# A nanobody against a YqcI/YcgG family protein

The site on this YqcI/YcgG family protein from Bacillaceae posed a problem of mixed chemistry. Its helices and loops set greasy side chains among charged and polar ones, so a binder had to cover the former without leaving the latter short of partners. All structures and outcomes here are a structural model's predictions, plausible but never verified by experiment.

Target: MTILYDKDSLQKHIITLPHWQQEAFCSFKLKMTDKNKPFPCIPAQHGFTANHLRYGFIGDPRDPNTSEDFATLLKEYTECSRDTGQYASLIVFIHTPIDLMRETTVKDFEHMYWSLLNTTSRLDEMEWPTHIPNDPMENTWEFCFHNESYFVYCATPAHVNRQSRHFSCMMLALTPRWVLQGIMNSEKRSRKLKNLIRQRLAAYDKAPIHPSLKNYGEKDNYEWQQYFLRDDETIPSKCPFSRIIKYLNKNK

Starting nanobody: QVQLVESGGGLVQAGGSLRLSCAASGFTTDNYMIHWYRQAPGKEREWVAAIWSNEVVTHYADSVKGRFTISRDNAKNTVYLQMNSLKPEDTAVYYCNVLEYLYSGGKEDYWGQGTQVTVSS

A model of the two together, with the target as the first chain:
Amino acid sequence: MTILYDKDSLQKHIITLPHWQQEAFCSFKLKMTDKNKPFPCIPAQHGFTANHLRYGFIGDPRDPNTSEDFATLLKEYTECSRDTGQYASLIVFIHTPIDLMRETTVKDFEHMYWSLLNTTSRLDEMEWPTHIPNDPMENTWEFCFHNESYFVYCATPAHVNRQSRHFSCMMLALTPRWVLQGIMNSEKRSRKLKNLIRQRLAAYDKAPIHPSLKNYGEKDNYEWQQYFLRDDETIPSKCPFSRIIKYLNKNK
Amino acid sequence: QVQLVESGGGLVQAGGSLRLSCAASGFTTDNYMIHWYRQAPGKEREWVAAIWSNEVVTHYADSVKGRFTISRDNAKNTVYLQMNSLKPEDTAVYYCNVLEYLYSGGKEDYWGQGTQVTVSS
């Protein structure tokens, strides 16, 4: 059974959770509040402080049942996300046992990440939103679930050069497009925010800012290239997303 | 080069306690995990506990949860395994292991020579 927490409810129940879940939330809290090494995503820090973020825990990505739990969690989150605050995001901690950590490279985590998104998308009971392309090779494509579009950040324990993508377990942050649109309402504030984020990112990571980190809507920008950043400057040759459904247009 | 020296093993009666130490040096990155493994005679090596170098995160095998505590002293570059409520089943050679995450994208394993823990009934 998957449970969606806010910060307060998670803190109330923390001691009753499995140890790895306690450690994951504690580590996330420290990362969001570290003033000596500020985390680059300023909106995430605001969302944490204001209790706009929601939290969930899912099992080992090698377990075939993990996608069912993720789909349930993401459905529940989508149904309430617009009521959680302007800096809304879902933080998903993924059980990453020691054997998985030892065996798994960044590229292996990338394969697991896209496999999770693919299998979860096949469980979606809703049709793809009509205003978002079905073809991930379109520059405005975004991951969608339950009639909402998301930016799907991933961090892993295997990242070294990009500490902004390192976490002690595999972790996702799913941010609805409407949140990002709300942040971009003022061009001046948006430009200032983007510049500050990039300054923090340059200081936070040992690697240069990834070439794929561009602006939504630009002709050469593909959001999926930014979801899982490799620990170098490369990208997959094409989008790994694959949604196999018999009748994409069945209910038009 | 990474160097690992374990100490603190010995003979103890069931219900007793021991504290193992792993002095570790020579890392090339700040990103590594320090593990304790153990191997009883005729059995495969088994993972026991782990701690990250740069985070306050610990991990434990189910068989030792609540009895063993892993910790580190960064000033001494030493990791400890506090073993309480010891059982005869805890009898093994205990190994310190470091998994270092390299900037090249690879990983390196380093193993100590081990320290014997014997728990008598």
């Amino acid at each position: 059974m998957t449970i969606l927490y806010d910060k307060d409810s998670l803190q109330k129940h923390i001691i009753t959770l499995p140890h790895w879940q306690q450690e994951a939330f504690c580590s996330f809290k420290l990362k969001m509040t570290d003033k000596n090494k500020p985390f680059p995503c300023i909106p995430a820090q605001h969302g944490f402080t204001a209790n706009h973020l929601r939290y969930g825990f899912i099992g080992d990505p090698r377990d075939p049942n993990t996608s069912e739990d993720f789909a349930t969690l993401l459905k529940e989150y989508t149904e309430c996300s617009r009521d959680t605050g302007q800096y809304a995001s879902l933080i998903v901690f993924i059980h990453t046992p020691i054997d998985l950590m030892r065996e798994t490279t960044v590229k292996d985590f990338e394969h697991m990440y896209w496999s999770l998104l693919n299998t979860t998308s096949r469980l979606d009971e809703m049709e793809w939103p009509t205003h978002i392309p079905n073809d991930p090779m379109e520059n405005t494509w975004e991951f969608c679930f339950h009639n909402e579009s998301y930016f799907v950040y991933c961090a892993t324990p295997a990242h070294v050069n990009r500490q902004s993508r390192h976490f002690s377990c595999m972790m996702l942050a799913l941010t609805p497009r409407w949140v990002l649109q709300g942040i971009m309402n003022s061009e001046k504030r948006s430009r200032k925010l983007k510049n500050l984020i990039r300054q923090r990112l340059a200081a936070y990571d040992k690697a240069p800012i990834h070439p794929s980190l561009k602006n939504y809507g630009e002709k050469d920008n593909y959001e999926w290239q930014q979801y899982f950043l490799r620990d170098d400057e490369t990208i997959p040759s094409k989008c790994p997303f694959s949604r196999i459904i018999k009748y994409l247009n069945k209910n038009k | 080069q990474v160097q690992l020296v374990e100490s603190g093993g010995g003979l103890v009666q069931a219900g007793g306690s021991l504290r193992l130490s792993c002095a570790a040096s020579g890392f090339t990155t700040d990103n590594y995990m320090i593990h304790w493994y153990r191997q009883a005679p005729g059995k495969e090596r088994e993972w026991v506990a782990a701690i990250w170098s740069n985070e306050v995160v610990t991990h434990y095998a189910d068989s030792v949860k609540g009895r063993f505590t892993i910790s580190r002293d960064n000033a001494k570059n030493t990791v400890y395994l506090q073993m309480n409520s010891l059982k005869p089943e805890d009898t093994a050679v205990y190994y310190c292991n470091v998994l270092e995450y390299l900037y090249s994208g690879g990983k390196e394993d380093y193993w100590g020579q081990g320290t014997q823990v014997t728990v008598s009934s």

Numbering runs sequentially along each chain rather than by an antibody scheme. Every substitution was made in the binder, on the running best.

## Tryptophan 52 to tyrosine, aspartate 109 to asparagine

In the starting binder, Trp52 of CDR2 lay against target Pro157, His166 and Ser168, and Asp109 of CDR3 formed a salt bridge with target Arg102. The calculation strongly disfavored this design and found no reliable pose. Either the smaller ring or the lost charge could have been responsible.

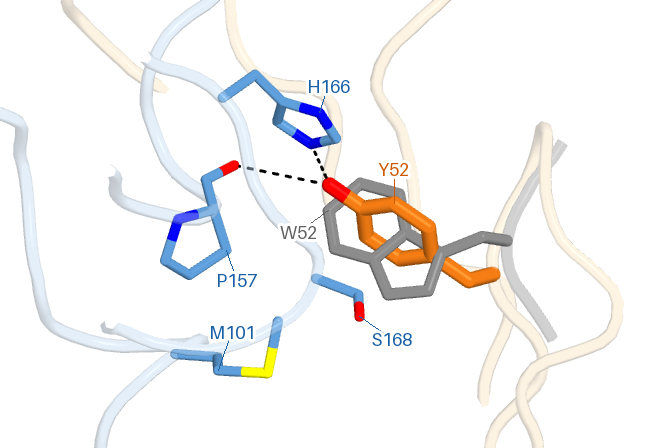
Tryptophan 52 to tyrosine near target Pro157, His166 and Ser168, with the old side chain gray, the new one orange and the target blue. Each close-up shows one of several predicted models, with close polar atoms joined by dashes; some don't hold up in repeat predictions, and the text doesn't count them.

## Aspartate 109 to histidine

This substitution touched only the salt bridge to target Arg102. It was predicted to impair binding severely, leaving no convincing pose. Histidine offers no negative charge, so the ion pair probably mattered.

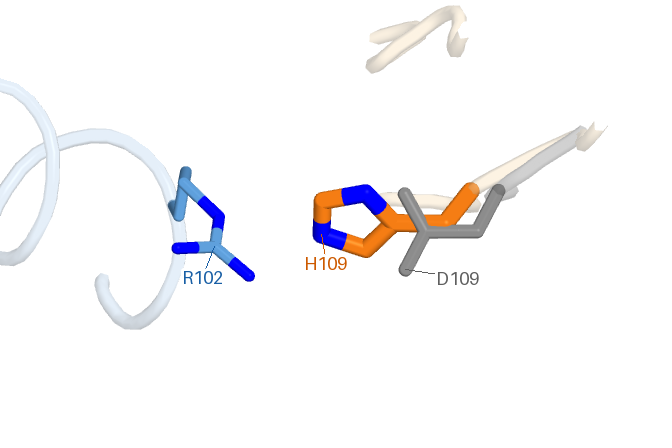
Aspartate 109 to histidine beside target Arg102.

## Threonine 58 to arginine, leucine 99 to tyrosine

Binder Thr58 hydrogen-bonded to target His19, partly through backbone, while Leu99 rested on target Arg102. The pair was heavily disfavored. Tyr99 kept that packing and added a bond to Arg102's backbone, but Arg58 only grazed target His19 and Glu23, making the lost threonine bonds the likelier cause.

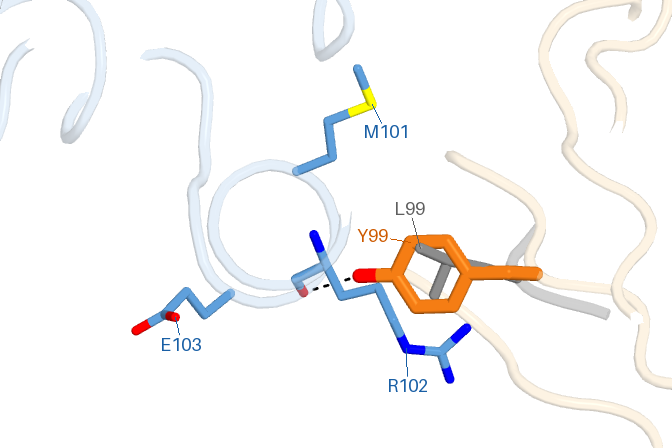
Leucine 99 to tyrosine among target Met101, Arg102 and Glu103.

## Threonine 58 to isoleucine, aspartate 109 to serine

The old residues held target His19 and Arg102, respectively. Predicted binding suffered badly, and no dependable pose emerged. Isoleucine lacks the hydroxyl and serine the charge, so two polar anchors may have gone together.

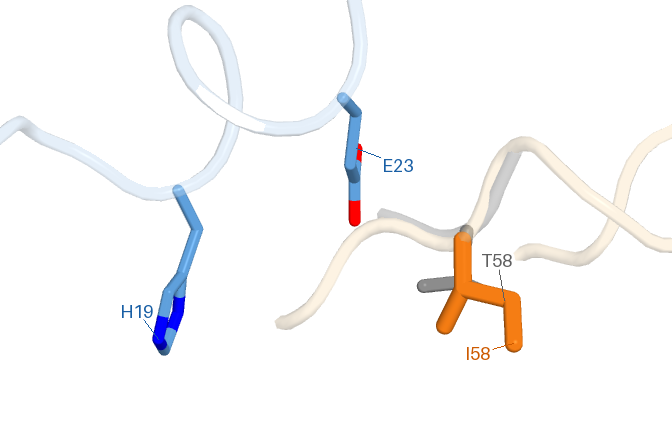
Threonine 58 to isoleucine near target His19 and Glu23.

## Asparagine 31 to glycine, tryptophan 52 to phenylalanine, lysine 107 to arginine

Binder Asn31 touched target Val160, Trp52 covered the Pro157 patch, and Lys107 bonded to the backbone of target Met101, Arg102 and Thr104. The calculation disfavored the trio by a wide margin and could not place the binder confidently. Reduced packing was a plausible but unisolated cause.

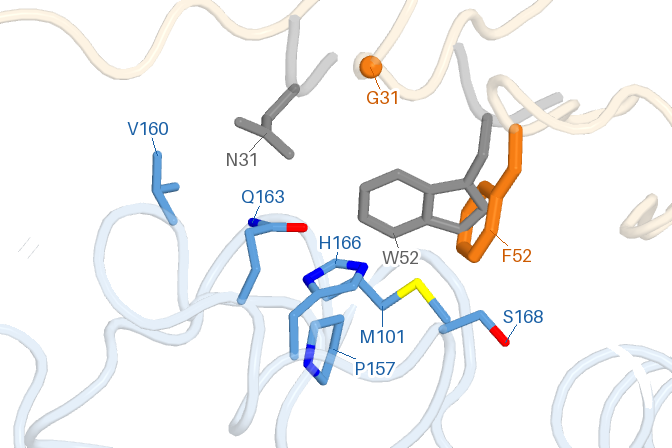
Tryptophan 52 to phenylalanine and asparagine 31 to glycine, overlaid on the earlier pose near target Pro157, Val160 and His166.

## Threonine 58 to glutamate, tyrosine 101 to phenylalanine

Binder Thr58 bonded to target His19, and Tyr101 lay on target Ala158 and Val160. This design was predicted to impair binding greatly. Phe101 preserved the packing, whereas Glu58 scarcely reached target His19 or Glu23, whose like charge may have repelled it.

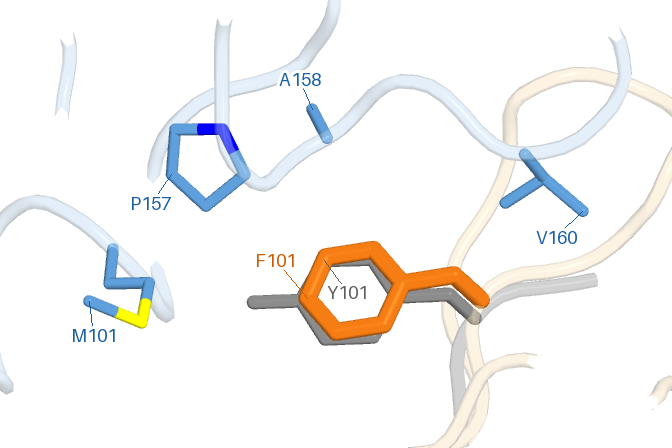
Tyrosine 101 to phenylalanine beside target Ala158 and Val160.

## Valine 57 to leucine, threonine 58 to histidine

These CDR2 neighbors met target Ser168 and His19, respectively. The design was sharply disfavored, with no trustworthy pose. Suspicion again fell on losing threonine, though it was never replaced alone.

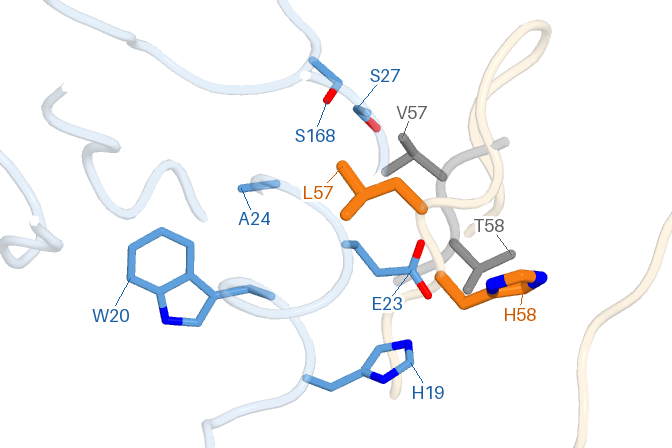
Valine 57 to leucine and threonine 58 to histidine near target His19, Glu23 and Ser168.

## Leucine 99 to phenylalanine, leucine 102 to tyrosine

Binder Leu99 leaned on target Arg102, while Leu102 merely brushed target Val160. The substitutions were predicted to impair binding. Phe99 still met the arginine, Tyr102 found no lasting partner, and binder Lys107 lost its bond to target Thr104. Gains elsewhere left the explanation unclear.

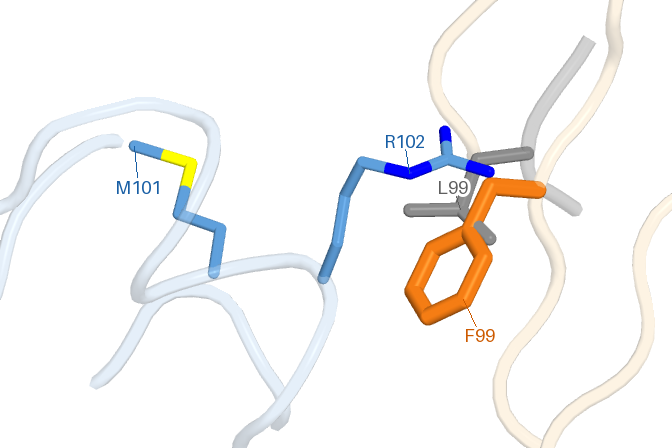
Leucine 99 to phenylalanine beside target Met101 and Arg102.

## Asparagine 31 to leucine

In CDR1, Asn31 packed against target Val160. The calculation favored this substitution, and the design became the running best. Leucine reached both Val160 and His166, probably covering more nonpolar surface in this setting, while binder Asn54 took over Glu55's hydrogen bond to that histidine.

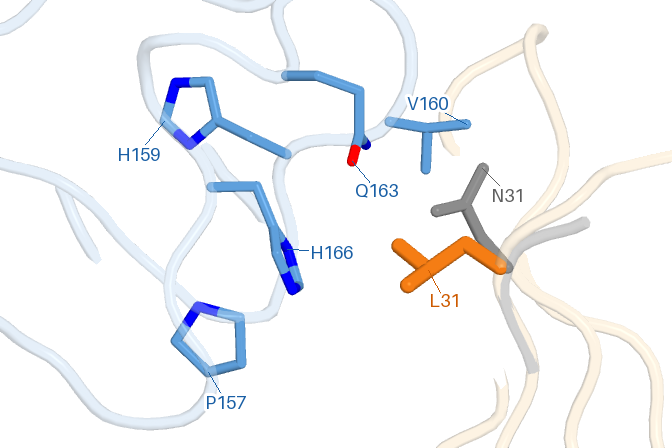
Asparagine 31 to leucine near target Val160 and His166.

## Glutamate 55 to aspartate, valine 57 to phenylalanine

Binder Glu55 now bonded to target Ser27 and Ser168, and Val57 touched Ser168. Together the substitutions were predicted to improve binding, and both were carried forward. The shorter Asp55 kept both bonds, while Phe57 spread across target Glu23, Ala24, Ser168 and Cys169. Binder Thr58 gained a backbone bond to Glu23, so a closer fit of CDR2 may have helped.

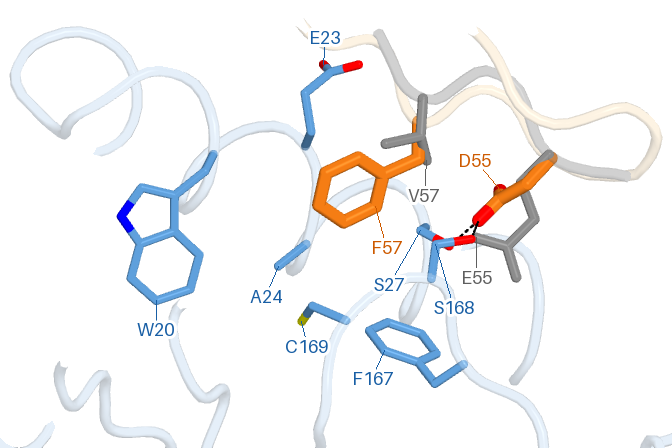
Valine 57 to phenylalanine and glutamate 55 to aspartate near target Glu23, Ala24, Ser27 and Ser168.

## Phenylalanine 57 to proline, leucine 99 to tyrosine, tyrosine 101 to arginine

Binder Phe57 covered the patch around target Glu23, and Leu99 met target Arg102. Tyr101 lay on target Ala158 and Val160 and bonded to Met101's backbone. The calculation favored the combination, making it the running best.

Pro57 contacted target Glu23, Ser27 and Ser168, and Tyr99 stayed on Arg102. Arg101 kept the tyrosine's contacts and added a backbone bond to target Thr104. Arginine can pack with its stem while donating bonds to carbonyls, a likely advantage, though the credit could not be divided.

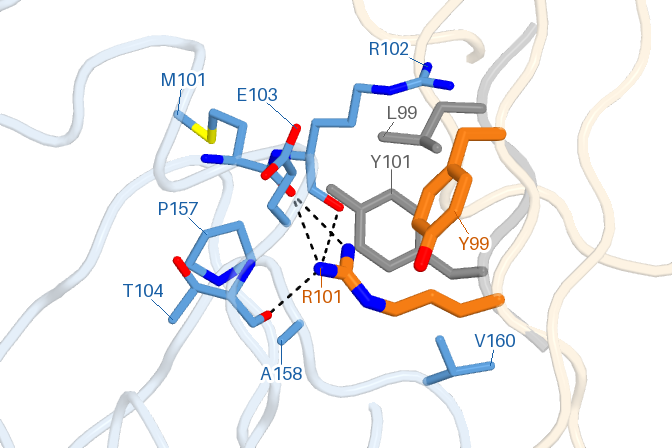
Tyrosine 101 to arginine and leucine 99 to tyrosine among target Met101, Arg102, Thr104 and Val160.

## Proline 57 to phenylalanine, arginine 101 to aspartate, tyrosine 103 to histidine

Binder Pro57 sat by target Ser27, Arg101 bridged target Met101, Thr104, Ala158 and Val160, and Tyr103 met target Val160, Asn161 and Lys206. A large loss of binding was predicted. Phe57 broadened its contacts, but Asp101 retained only Val160 and His103 only Asn161, suggesting a loosened CDR3.

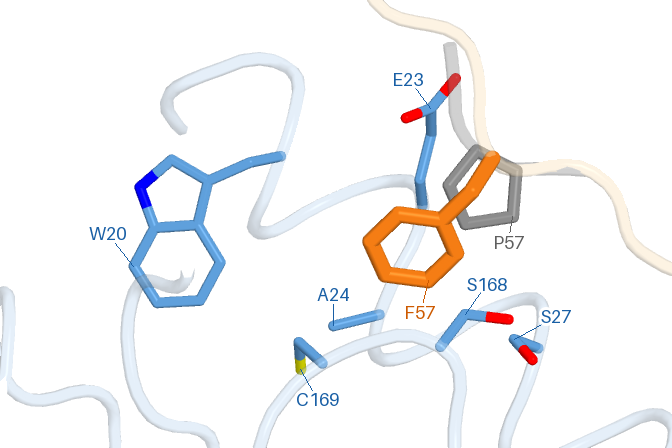
Proline 57 to phenylalanine near target Glu23, Ala24, Ser27 and Cys169.

## Aspartate 55 to glutamate, arginine 101 to tyrosine

Binder Asp55 bonded to target Ser27, and Arg101 to the backbone of target Met101 and Thr104. Both substitutions restored starting residues, and the calculation strongly disfavored them. Glu55 switched to target His166, and Tyr101 missed Thr104. Those two lost bonds may have counted for more alongside Pro57.

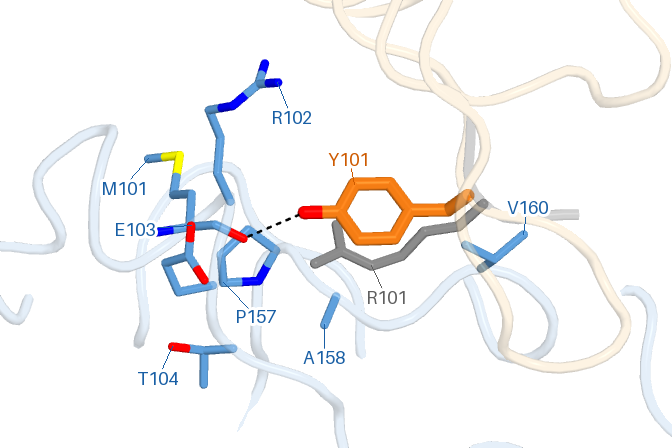
Arginine 101 to tyrosine near target Met101, Thr104, Ala158 and Val160.

## Leucine 31 to valine, arginine 101 to proline, tyrosine 103 to leucine

All three old residues packed on target Val160, with Arg101 and Tyr103 also making hydrogen bonds. The design was predicted to impair binding drastically. Val31 lost Val160, Leu103 hardly reached target Asn161, and Pro101, which cannot donate hydrogen bonds, kept only Val160. The shorter side chains apparently left this loop poorly held.

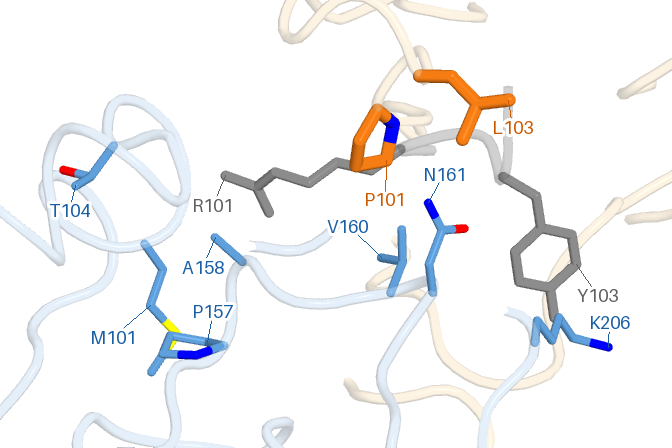
Arginine 101 to proline and tyrosine 103 to leucine near target Thr104, Val160, Asn161 and Lys206.

## Tryptophan 52 to phenylalanine, arginine 101 to tyrosine

Binder Trp52 still covered target Pro157, His166 and Ser168, while Arg101 held the backbone at target Met101 and Thr104. This design was heavily disfavored and yielded no credible pose. A smaller ring and weaker backbone bonding could both have contributed.

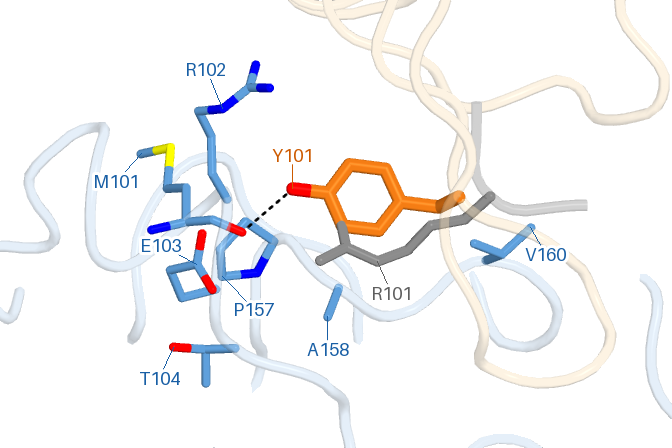
Arginine 101 to tyrosine beside target Met101, Thr104 and Val160.

## Leucine 31 to asparagine, tyrosine 99 to leucine

Binder Leu31 touched target Val160, Gln163 and His166, and Tyr99 lay on target Arg102. These reversions were predicted to improve binding and gave a new running best. Asn31 now hydrogen-bonded to His166, while Leu99 kept Arg102, joined by framework Tyr37. Since leucine had earlier been favored at 31, either that preference depended on its surroundings or the gain came from position 99.

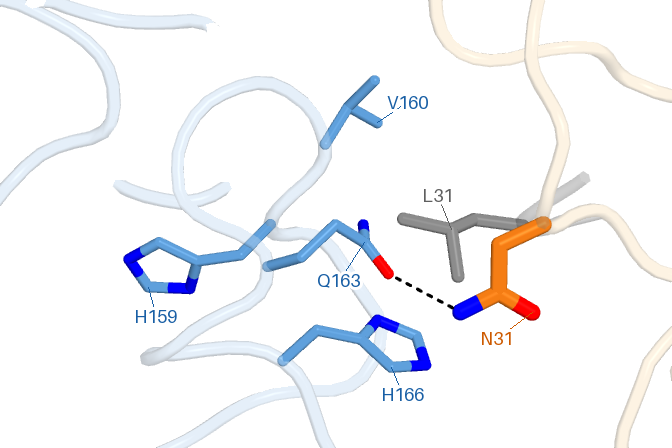
Leucine 31 to asparagine near target Val160, Gln163 and His166.

## Histidine 35 to glutamate, tryptophan 52 to histidine

Binder His35 packed on target Ile98, and Trp52 on the Pro157 patch. The calculation disfavored the pair markedly. Glu35 traded Ile98 for a salt bridge with target Arg102, and His52 abandoned the patch for target Met101. The extra ion pair apparently could not repay the lost packing.

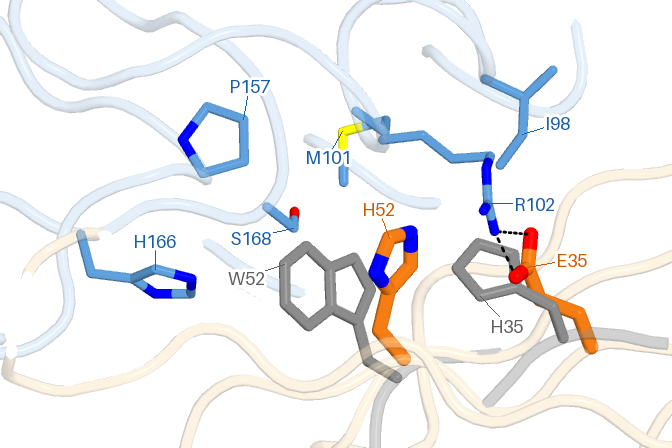
Tryptophan 52 to histidine and histidine 35 to glutamate among target Ile98, Arg102, Pro157 and His166.

## What the predictions favor at this site

The best design overall was the one that restored Asn31 and Leu99. It differed from the start only at Asp55, Pro57 and Arg101, yet had a confidently modelled interface and was predicted to bind far better.

Final nanobody: QVQLVESGGGLVQAGGSLRLSCAASGFTTDNYMIHWYRQAPGKEREWVAAIWSNDVPTHYADSVKGRFTISRDNAKNTVYLQMNSLKPEDTAVYYCNVLERLYSGGKEDYWGQGTQVTVSS

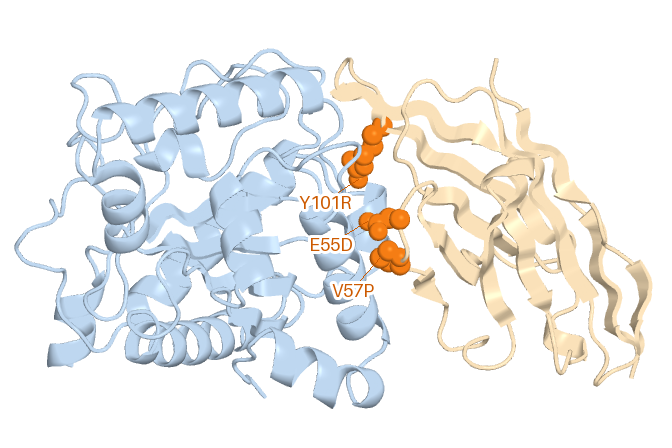
The final complex, with the target pale blue, the binder pale orange and side chains differing from the start as orange spheres.

Around target Arg102, the predictions favored the binder's negative Asp109, hydrogen bonds from Tyr37 and Asn97, and packing from Leu99. Binder Met33, His35, Trp47 and His59 covered target Ile98. In CDR2, the calculation favored a broad tryptophan at 52 over target Pro157 and His166, a short acid at 55 for target Ser27, and compact Pro57 and Thr58 by target Glu23. In CDR3, it favored a long hydrogen-bond donor at 101 and a large aromatic at 103, both lying on target Val160. Position 31 accepted leucine or asparagine, depending on context.

The predictions argued against removing the charge at 109, shrinking Trp52 or Tyr103, and replacing Thr58 or Arg101. Only the first was tested alone; the other cautions rested on combined substitutions.